# A nanobody at the tyrosines of a YabP family protein

A tyrosine on one strand of the target, a YabP family protein from Eubacteriales, sits among an isoleucine, an asparagine and a leucine from a nanobody's CDR3 loop. That nanobody, 122 residues long, is our starting binder. Every structure and outcome here is computed, and none is measured in an assay.

Target sequence: MRRMERLAEQLKLPKDTVLGAVIVTAIGNHEVCIENFRGILEYNDCCLKLQIRDGRLCICGKRLRIVCYNYEELKLTGCIESICYE

Starting binder: QVQLQESGGGLVQPGGSLTLSCAASGYGFRILLSGWFRQAPGKENEGVAAIFVSDGTTTYADSVKGRFTISRDNAKDTVYLRMNSLKPEDTAIYYCASRIINTEPNTLKLYWGQGTQVTVSS

The two are predicted to dock like this:
């Protein structure tokens, strides 16, 4: 995936390429790493909602914090209670 | 509350150079990602360059690769666009944009500056 295309998702730049399926890696209930998302729709203490190829991914919980955000991944920590596809 | 303010635009000859700055001010925020966009009259917004705060990784539009450099001063929450070898086609209003986490309430928003004019002509 081209880096500019990922930035277009995050900064509303035009894009021409479709990302692959979202990859979600959870470590217990306290850390989740997300790859291949298209954009962040909502973020607060209780919810991270992402646009993905096949719909939306909603991660709910308490004290949610984005701790890393780069071309490869978004890393979320906190008390994770659910991971749902919408 | 966070505000973005661009500066550094102006009139320059073809082949010349300019450096744009975009300072974020306010309190209780953390920048994830910053970038520059431009819009010429009658045209759509075009992404120019972006930089990730966490690892310093940068990307550029093909039309500016090798001529423009995006960089950032983390201590001042300021992003720069160094523009070299400017062409008349680079004439546009340049906007900075940043994805910013506010700490209270803990939320993520996209902020835009007001824009700064860059004109490249003889």
């Amino acid at each position: 995936m081209r880096r500019m295309e990922r930035l277009a998702e995050q900064l509303k730049l035009p894009k021409d390429t479709v990302l692959g399926a979202v990859i979600v890696t959870a470590i217990g209930n306290h850390e989740v790493c997300i790859e291949n998302f298209r954009g962040i729709l909502e973020y607060n203490d209780c919810c991270l909602k992402l646009q993905i190829r096949d719909g939306r991914l909603c991660i709910c919980g308490k004290r949610l914090r984005i701790v890393c955000y780069n071309y490869e991944e978004l890393k979320l920590t906190g008390c994770i209670e659910s991971i749902c596809y919408e | 509350q966070v505000q973005l303010q661009e500066s550094g635009g102006g009139l320059v000859q073809p082949g010349g150079s300019l450096t744009l700055s975009c300072a974020a001010s306010g309190y209780g925020f953390r920048i994830l990602l910053s970038g520059w966009f431009r819009q010429a009259p009658g045209k759509e917004n075009e992404g120019v360059a972006a930089i990730f705060v966490s690892d310093g990784t940068t990307t550029y539009a093909d039309s500016v690769k090798g001529r423009f450099t995006i960089s950032r001063d983390n201590a001042k929450d300021t992003v720069y666009l160094r523009m070299n070898s400017l062409k008349p086609e680079d004439t546009a209003i340049y906007y900075c944009a940043s994805r910013i986490i506010n700490t209270e309430p803990n939320t993520l928003k996209l902020y835009w500056g007001q824009g700064t004019q860059v004109t490249v002509s003889s």

Numbering runs sequentially along each chain, with no antibody scheme. That tyrosine is the target's Tyr43, while its Tyr69, Tyr71 and helical Leu11 meet CDR1, CDR2 and the framework. Each design is compared with the parent sequence, the best so far, and only an improvement replaces it.

## The loops around target Tyr43 and Tyr69

Binder Asn106 hydrogen-bonds to target Tyr43, Asp45 and the Leu64 backbone, while binder Leu108 rests against target Ile40 and Tyr43. Is N106P + L108A expected to increase affinity?

Prediction: No, a large decrease is expected. The binder cannot be placed reliably. Proline lacks the side-chain amide and alanine offers little hydrophobic surface, so either could be responsible.

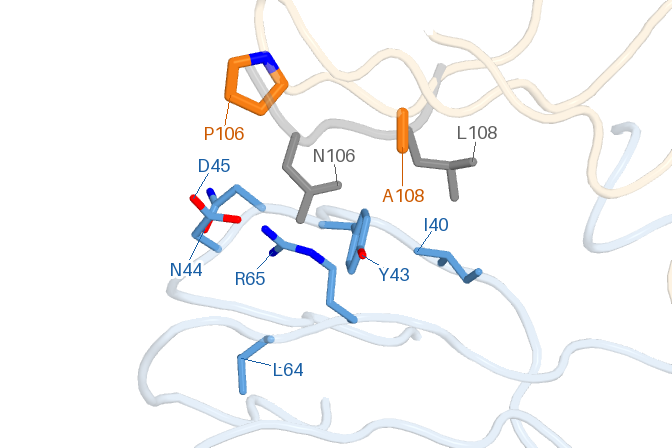
N106P + L108A overlaid on the parent pose, with old side chains gray, new ones orange and target residues, including Ile40, Tyr43 and Asp45, blue. In every panel, a dashed line is a polar contact in that particular model; a bond that most other predictions lack is treated as absent in the text.

Binder Phe52 lies against target Tyr69, Asn70 and Tyr71, and binder Asn106 touches target Arg65 alongside its hydrogen bonds. Verdict on F52Y + N106Y?

Prediction: Strongly detrimental. No dependable binding geometry emerges. A bulky ring may fit poorly where the small amide sits, though the added hydroxyl at 52 could also matter.

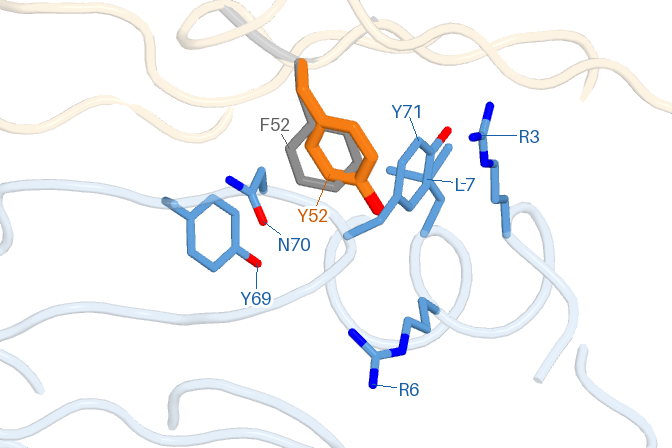
F52Y overlaid on the parent pose, near target Tyr69, Asn70 and Tyr71.

Binder Ala50 touches target Leu11, and binder Phe52 covers the target's Tyr69 to Tyr71 stretch. Should A50L + F52I be considered a downgrade?

Prediction: Yes, a downgrade. The new contacts are uncertain. Both positions stay hydrophobic, which suggests a problem of shape.

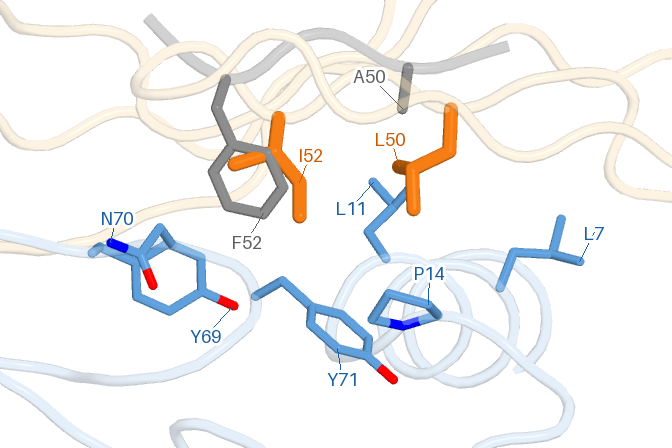
A50L + F52I near target Leu11, Tyr69, Asn70 and Tyr71.

Binder Leu32 meets target Tyr69, and binder Ile101 nestles against target Tyr43 and Ile66. If we introduce L32F + I101V, does binding go down?

Prediction: Yes, it drops sharply. The complex has no trustworthy arrangement. Crowding at 32 and lost packing at 101 are both plausible.

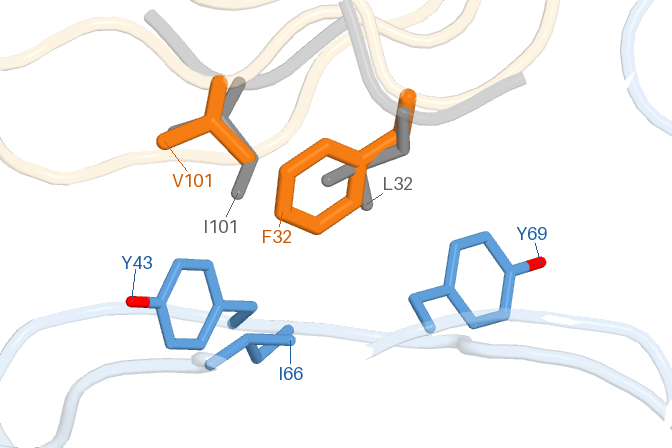
L32F + I101V with target Tyr43, Ile66 and Tyr69.

Binder Asn106 bridges target Tyr43 and Asp45, whereas binder Leu110 has no lasting target contact. Does N106V + L110V enhance binding?

Prediction: No, it greatly reduces binding. The pose is unresolved. Valine's side chain cannot hydrogen-bond, making 106 the likelier cause, though the pair is not separated.

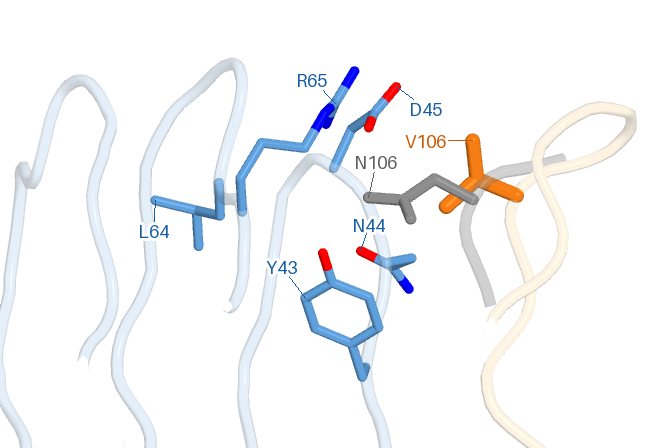
N106V overlaid on the parent pose, beside target Tyr43, Asp45 and Leu64.

Binder Thr57 leans on target Tyr71, and binder Thr107 only grazes target Tyr43. Does T57G + T107V weaken or strengthen the grip?

Prediction: It weakens it severely. No convincing placement is found. Glycine may loosen CDR2, or CDR3 may miss the threonine hydroxyl.

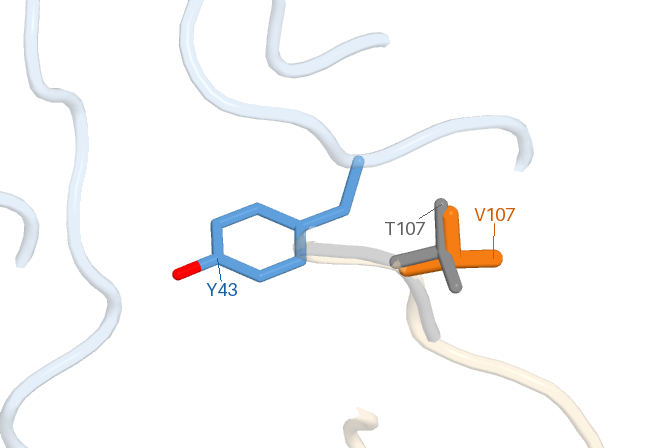
T107V overlaid on the parent pose, next to target Tyr43.

## Along the target backbone from Leu64 to Tyr69

Binder Arg30 hydrogen-bonds to the backbone of target Ile66, and binder Thr57 contacts target Tyr71. Is R30F + T57Y expected to raise affinity?

Prediction: No, a large decrease is expected. The interface is too uncertain to read. Phenylalanine cannot replace arginine's hydrogen bond, but this pair alone does not settle the blame.

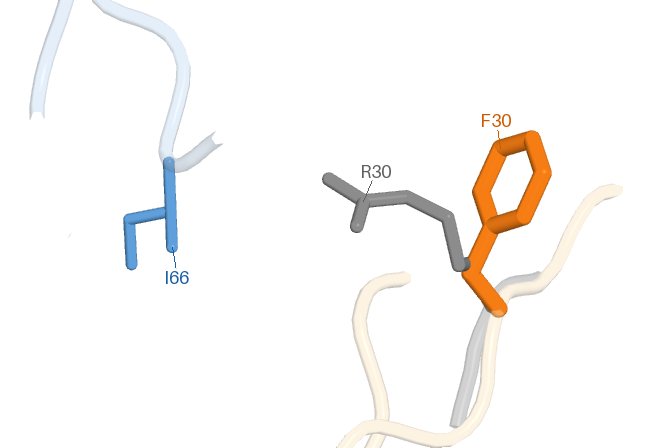
R30F overlaid on the parent pose, by target Ile66.

Binder Ser54 hydrogen-bonds to the target's Tyr69 backbone, and binder Leu108 fits against target Ile40 and Tyr43. What is the verdict on S54D + L108M?

Prediction: Highly detrimental. The binder finds no clear seat. A short carboxylate may sit badly near the backbone, or flexible methionine may fill leucine's space less well.

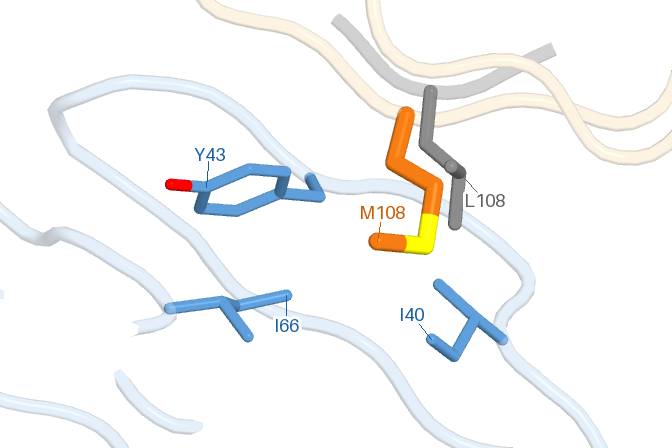
L108M among target Ile40, Tyr43 and Ile66.

Binder Ala50 faces target Leu11, and binder Asn106 reaches target Tyr43, Asp45, Leu64 and Arg65. Is A50I + N106R a step down from the parent sequence?

Prediction: Yes, a major downgrade. No reliable contacts can be assigned. Arginine might seem suited to target Asp45, but it is long, and target Arg65 shares its charge. Bulk at 50 could hurt too.

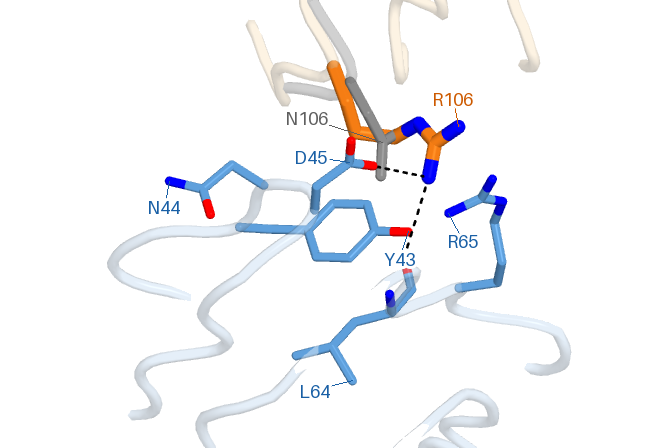
N106R with target Tyr43, Asp45 and Arg65.

Binder Phe52 contacts target Tyr69 through Tyr71, and binder Asn106 links target Tyr43, Asp45 and Leu64. With F52Y + N106K, does binding fall?

Prediction: Yes, steeply. The docking is again unclear. Lysine probably cannot mimic an amide that both donates and accepts hydrogen bonds, although F52Y remains a possible contributor.

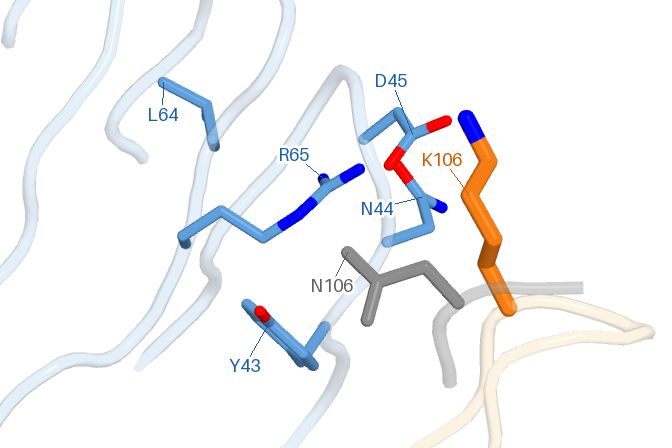
N106K overlaid on the parent pose, near target Tyr43, Asp45 and Arg65.

Binder Ser54 bonds to the target's Tyr69 backbone, and binder Thr59 touches target Tyr71. Does S54Y + T59I improve binding?

Prediction: No, binding is essentially unaltered. Binder Tyr54 trades the hydrogen bond for contact with target Cys68, and binder Ile59 still meets target Tyr71. New packing may offset the lost bond. The starting binder remains the parent sequence.

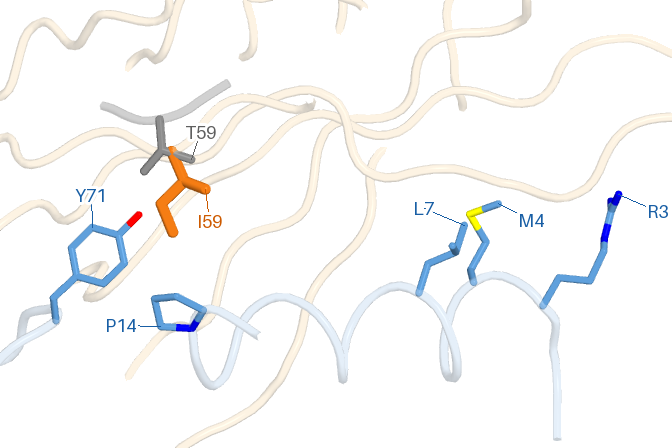
T59I with target Tyr71, Met4, Leu7 and Pro14.

Binder Leu33 touches target Leu11 and Tyr69, and binder Ser54 bonds to that tyrosine's backbone. Does L33F + S54Y loosen or tighten the grip?

Prediction: It loosens it greatly. No credible pose results. Since S54Y is tolerated alongside T59I, suspicion falls on the larger ring at 33.

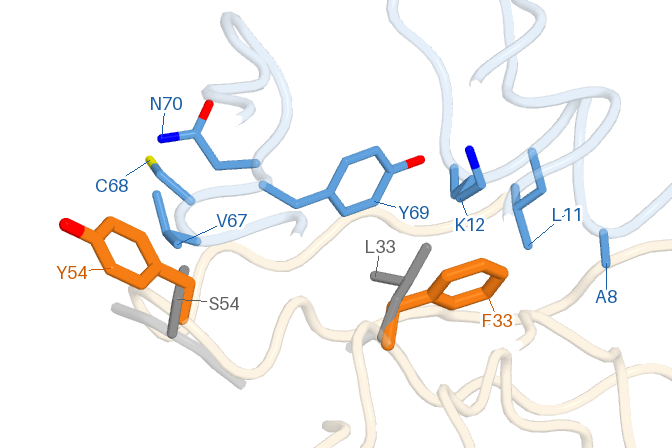
L33F + S54Y near target Leu11, Cys68 and Tyr69.

Binder Arg30 holds the target's Ile66 backbone, while binder Thr107 brushes target Tyr43. Should we expect higher affinity from R30N + T107I?

Prediction: No, a decrease is expected. The binder's position is in doubt. Asparagine may be too short to reach the backbone, or isoleucine may disturb CDR3.

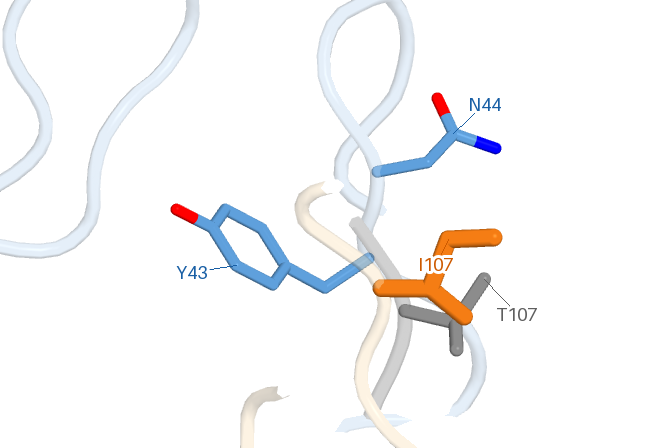
T107I beside target Tyr43 and Asn44.

## Target Tyr71 and the neighbouring helix

Binder Ser54 bonds to the backbone of target Tyr69, and binder Thr57 rests on target Tyr71. Verdict on S54E + T57Y?

Prediction: Beneficial, and this becomes the parent sequence. Binder Glu54 keeps a hydrogen bond to that backbone and lies along target Cys68, Tyr69 and Asn70. Binder Tyr57 sits against target Tyr71, whose backbone gains a hydrogen bond with binder Asp55.

A longer side chain at 54 and ring-to-ring contact at 57 may seat CDR2 more fully, but neither earns the credit alone. The result also points to R30F as the likelier problem in R30F + T57Y.

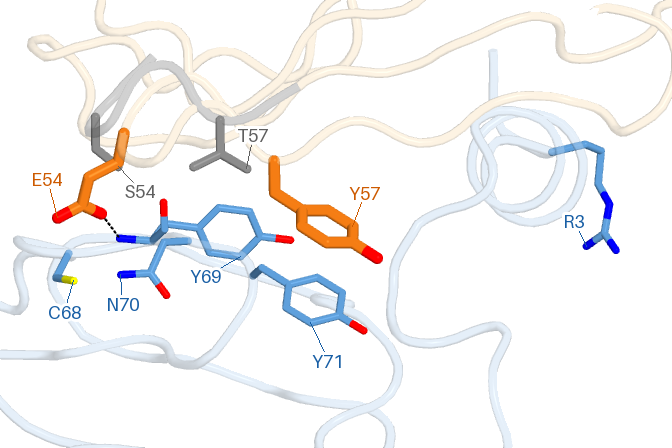
S54E + T57Y with target Cys68, Tyr69, Asn70 and Tyr71.

Binder Leu33 now contacts target Tyr69, and binder Tyr57 contacts target Tyr71. Does L33K + Y57F count as a downgrade?

Prediction: Yes, a large one. The complex is poorly defined. Lysine may bring charge into a hydrophobic spot, and losing the hydroxyl at 57 could add to the cost.

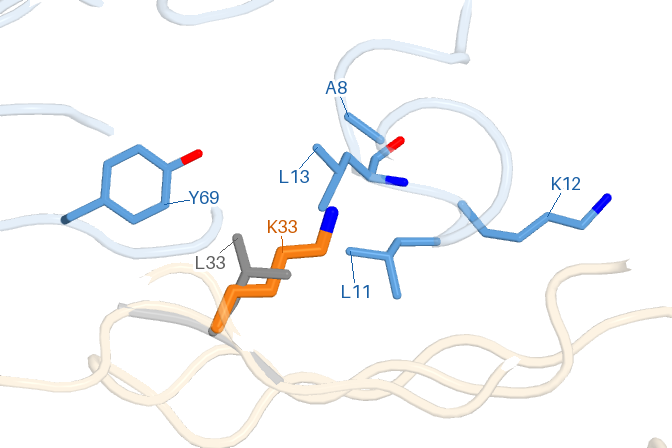
L33K overlaid on the parent pose, near target Leu11, Lys12 and Tyr69.

Neither Thr58 nor Leu110 of the binder keeps a steady contact with the target. If we make T58A + L110Q, does binding go down?

Prediction: No, it goes up, and both substitutions join the parent sequence. Binder Gln110 hydrogen-bonds to the backbone of target Glu5 in the helix. Binder Ala58 has no consistent target partner, and binder Leu33 loses its contact with target Tyr69. The new polar link is a plausible reason, though an indirect effect of Ala58 cannot be excluded.

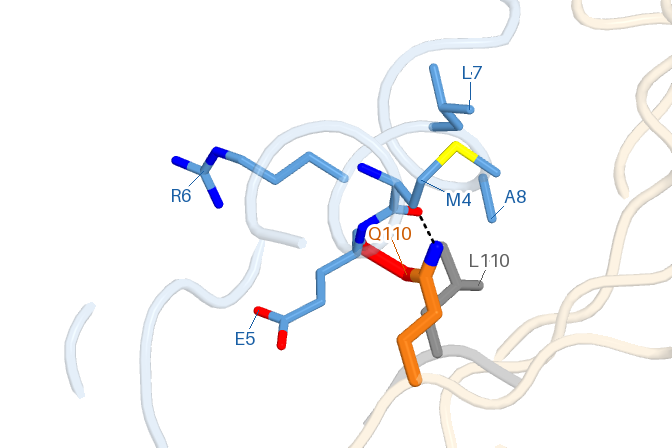
L110Q alongside target Met4, Glu5, Arg6, Leu7 and Ala8.

Binder Leu32 touches target Tyr69, and binder Phe52 spans target Tyr69, Asn70 and Tyr71. Does L32I + F52V enhance binding?

Prediction: No, binding is about the same, so the parent sequence stays. Binder Ile32 retains target Tyr69, while binder Val52 keeps target Asn70 and exchanges the tyrosines for target Pro14. Binder Leu33 picks up target Leu13 and Tyr69, and binder Phe37 gains target Glu9 while losing target Leu7. This repacking may compensate for the missing ring.

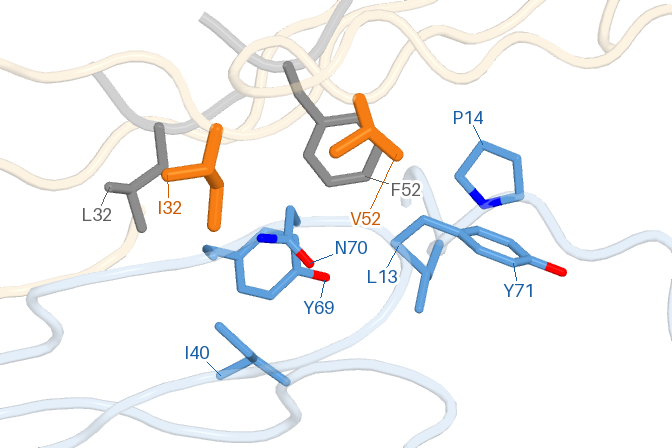
L32I + F52V with target Pro14, Tyr69, Asn70 and Tyr71.

## The whole interface

The best design carries S54E + T57Y + T58A + L110Q. It is predicted to bind far better than the starting binder, with moderate confidence in the modelled interface.

Final binder: QVQLQESGGGLVQPGGSLTLSCAASGYGFRILLSGWFRQAPGKENEGVAAIFVEDGYATYADSVKGRFTISRDNAKDTVYLRMNSLKPEDTAIYYCASRIINTEPNTLKQYWGQGTQVTVSS

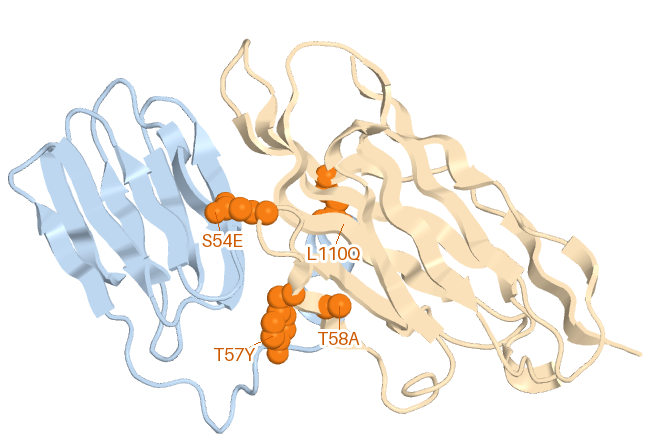
The final complex, with the target pale blue, the binder pale orange and side chains that differ from the start as orange spheres.

What does this target want? All substitutions come in pairs, so preferences at single positions are inferences. Around target Tyr43, the predictions favor keeping the binder's small polar Asn106 with hydrophobic Ile101 and Leu108. Binder Arg30 and the untested Arg99 supply hydrogen bonds to the target backbone at Ile66 and Ile40.

Along target Cys68 to Tyr71, they favor binder Glu54 and aromatic Tyr57 together, supported by Asp55. Binder positions 32 and 52 suit hydrophobic side chains, either leucine with phenylalanine or isoleucine with valine. At the target helix, the favored binder has a small Ala50, aromatic Phe37 and Trp112, and a polar Gln110, introduced together with Ala58.

The predictions argue against designs that replace binder Asn106, Arg30 or Leu108, enlarge Ala50, make Thr107 hydrophobic, or put phenylalanine or lysine at 33. They favor keeping the core around target Tyr43 while extending contact near target Tyr71 and along the helix.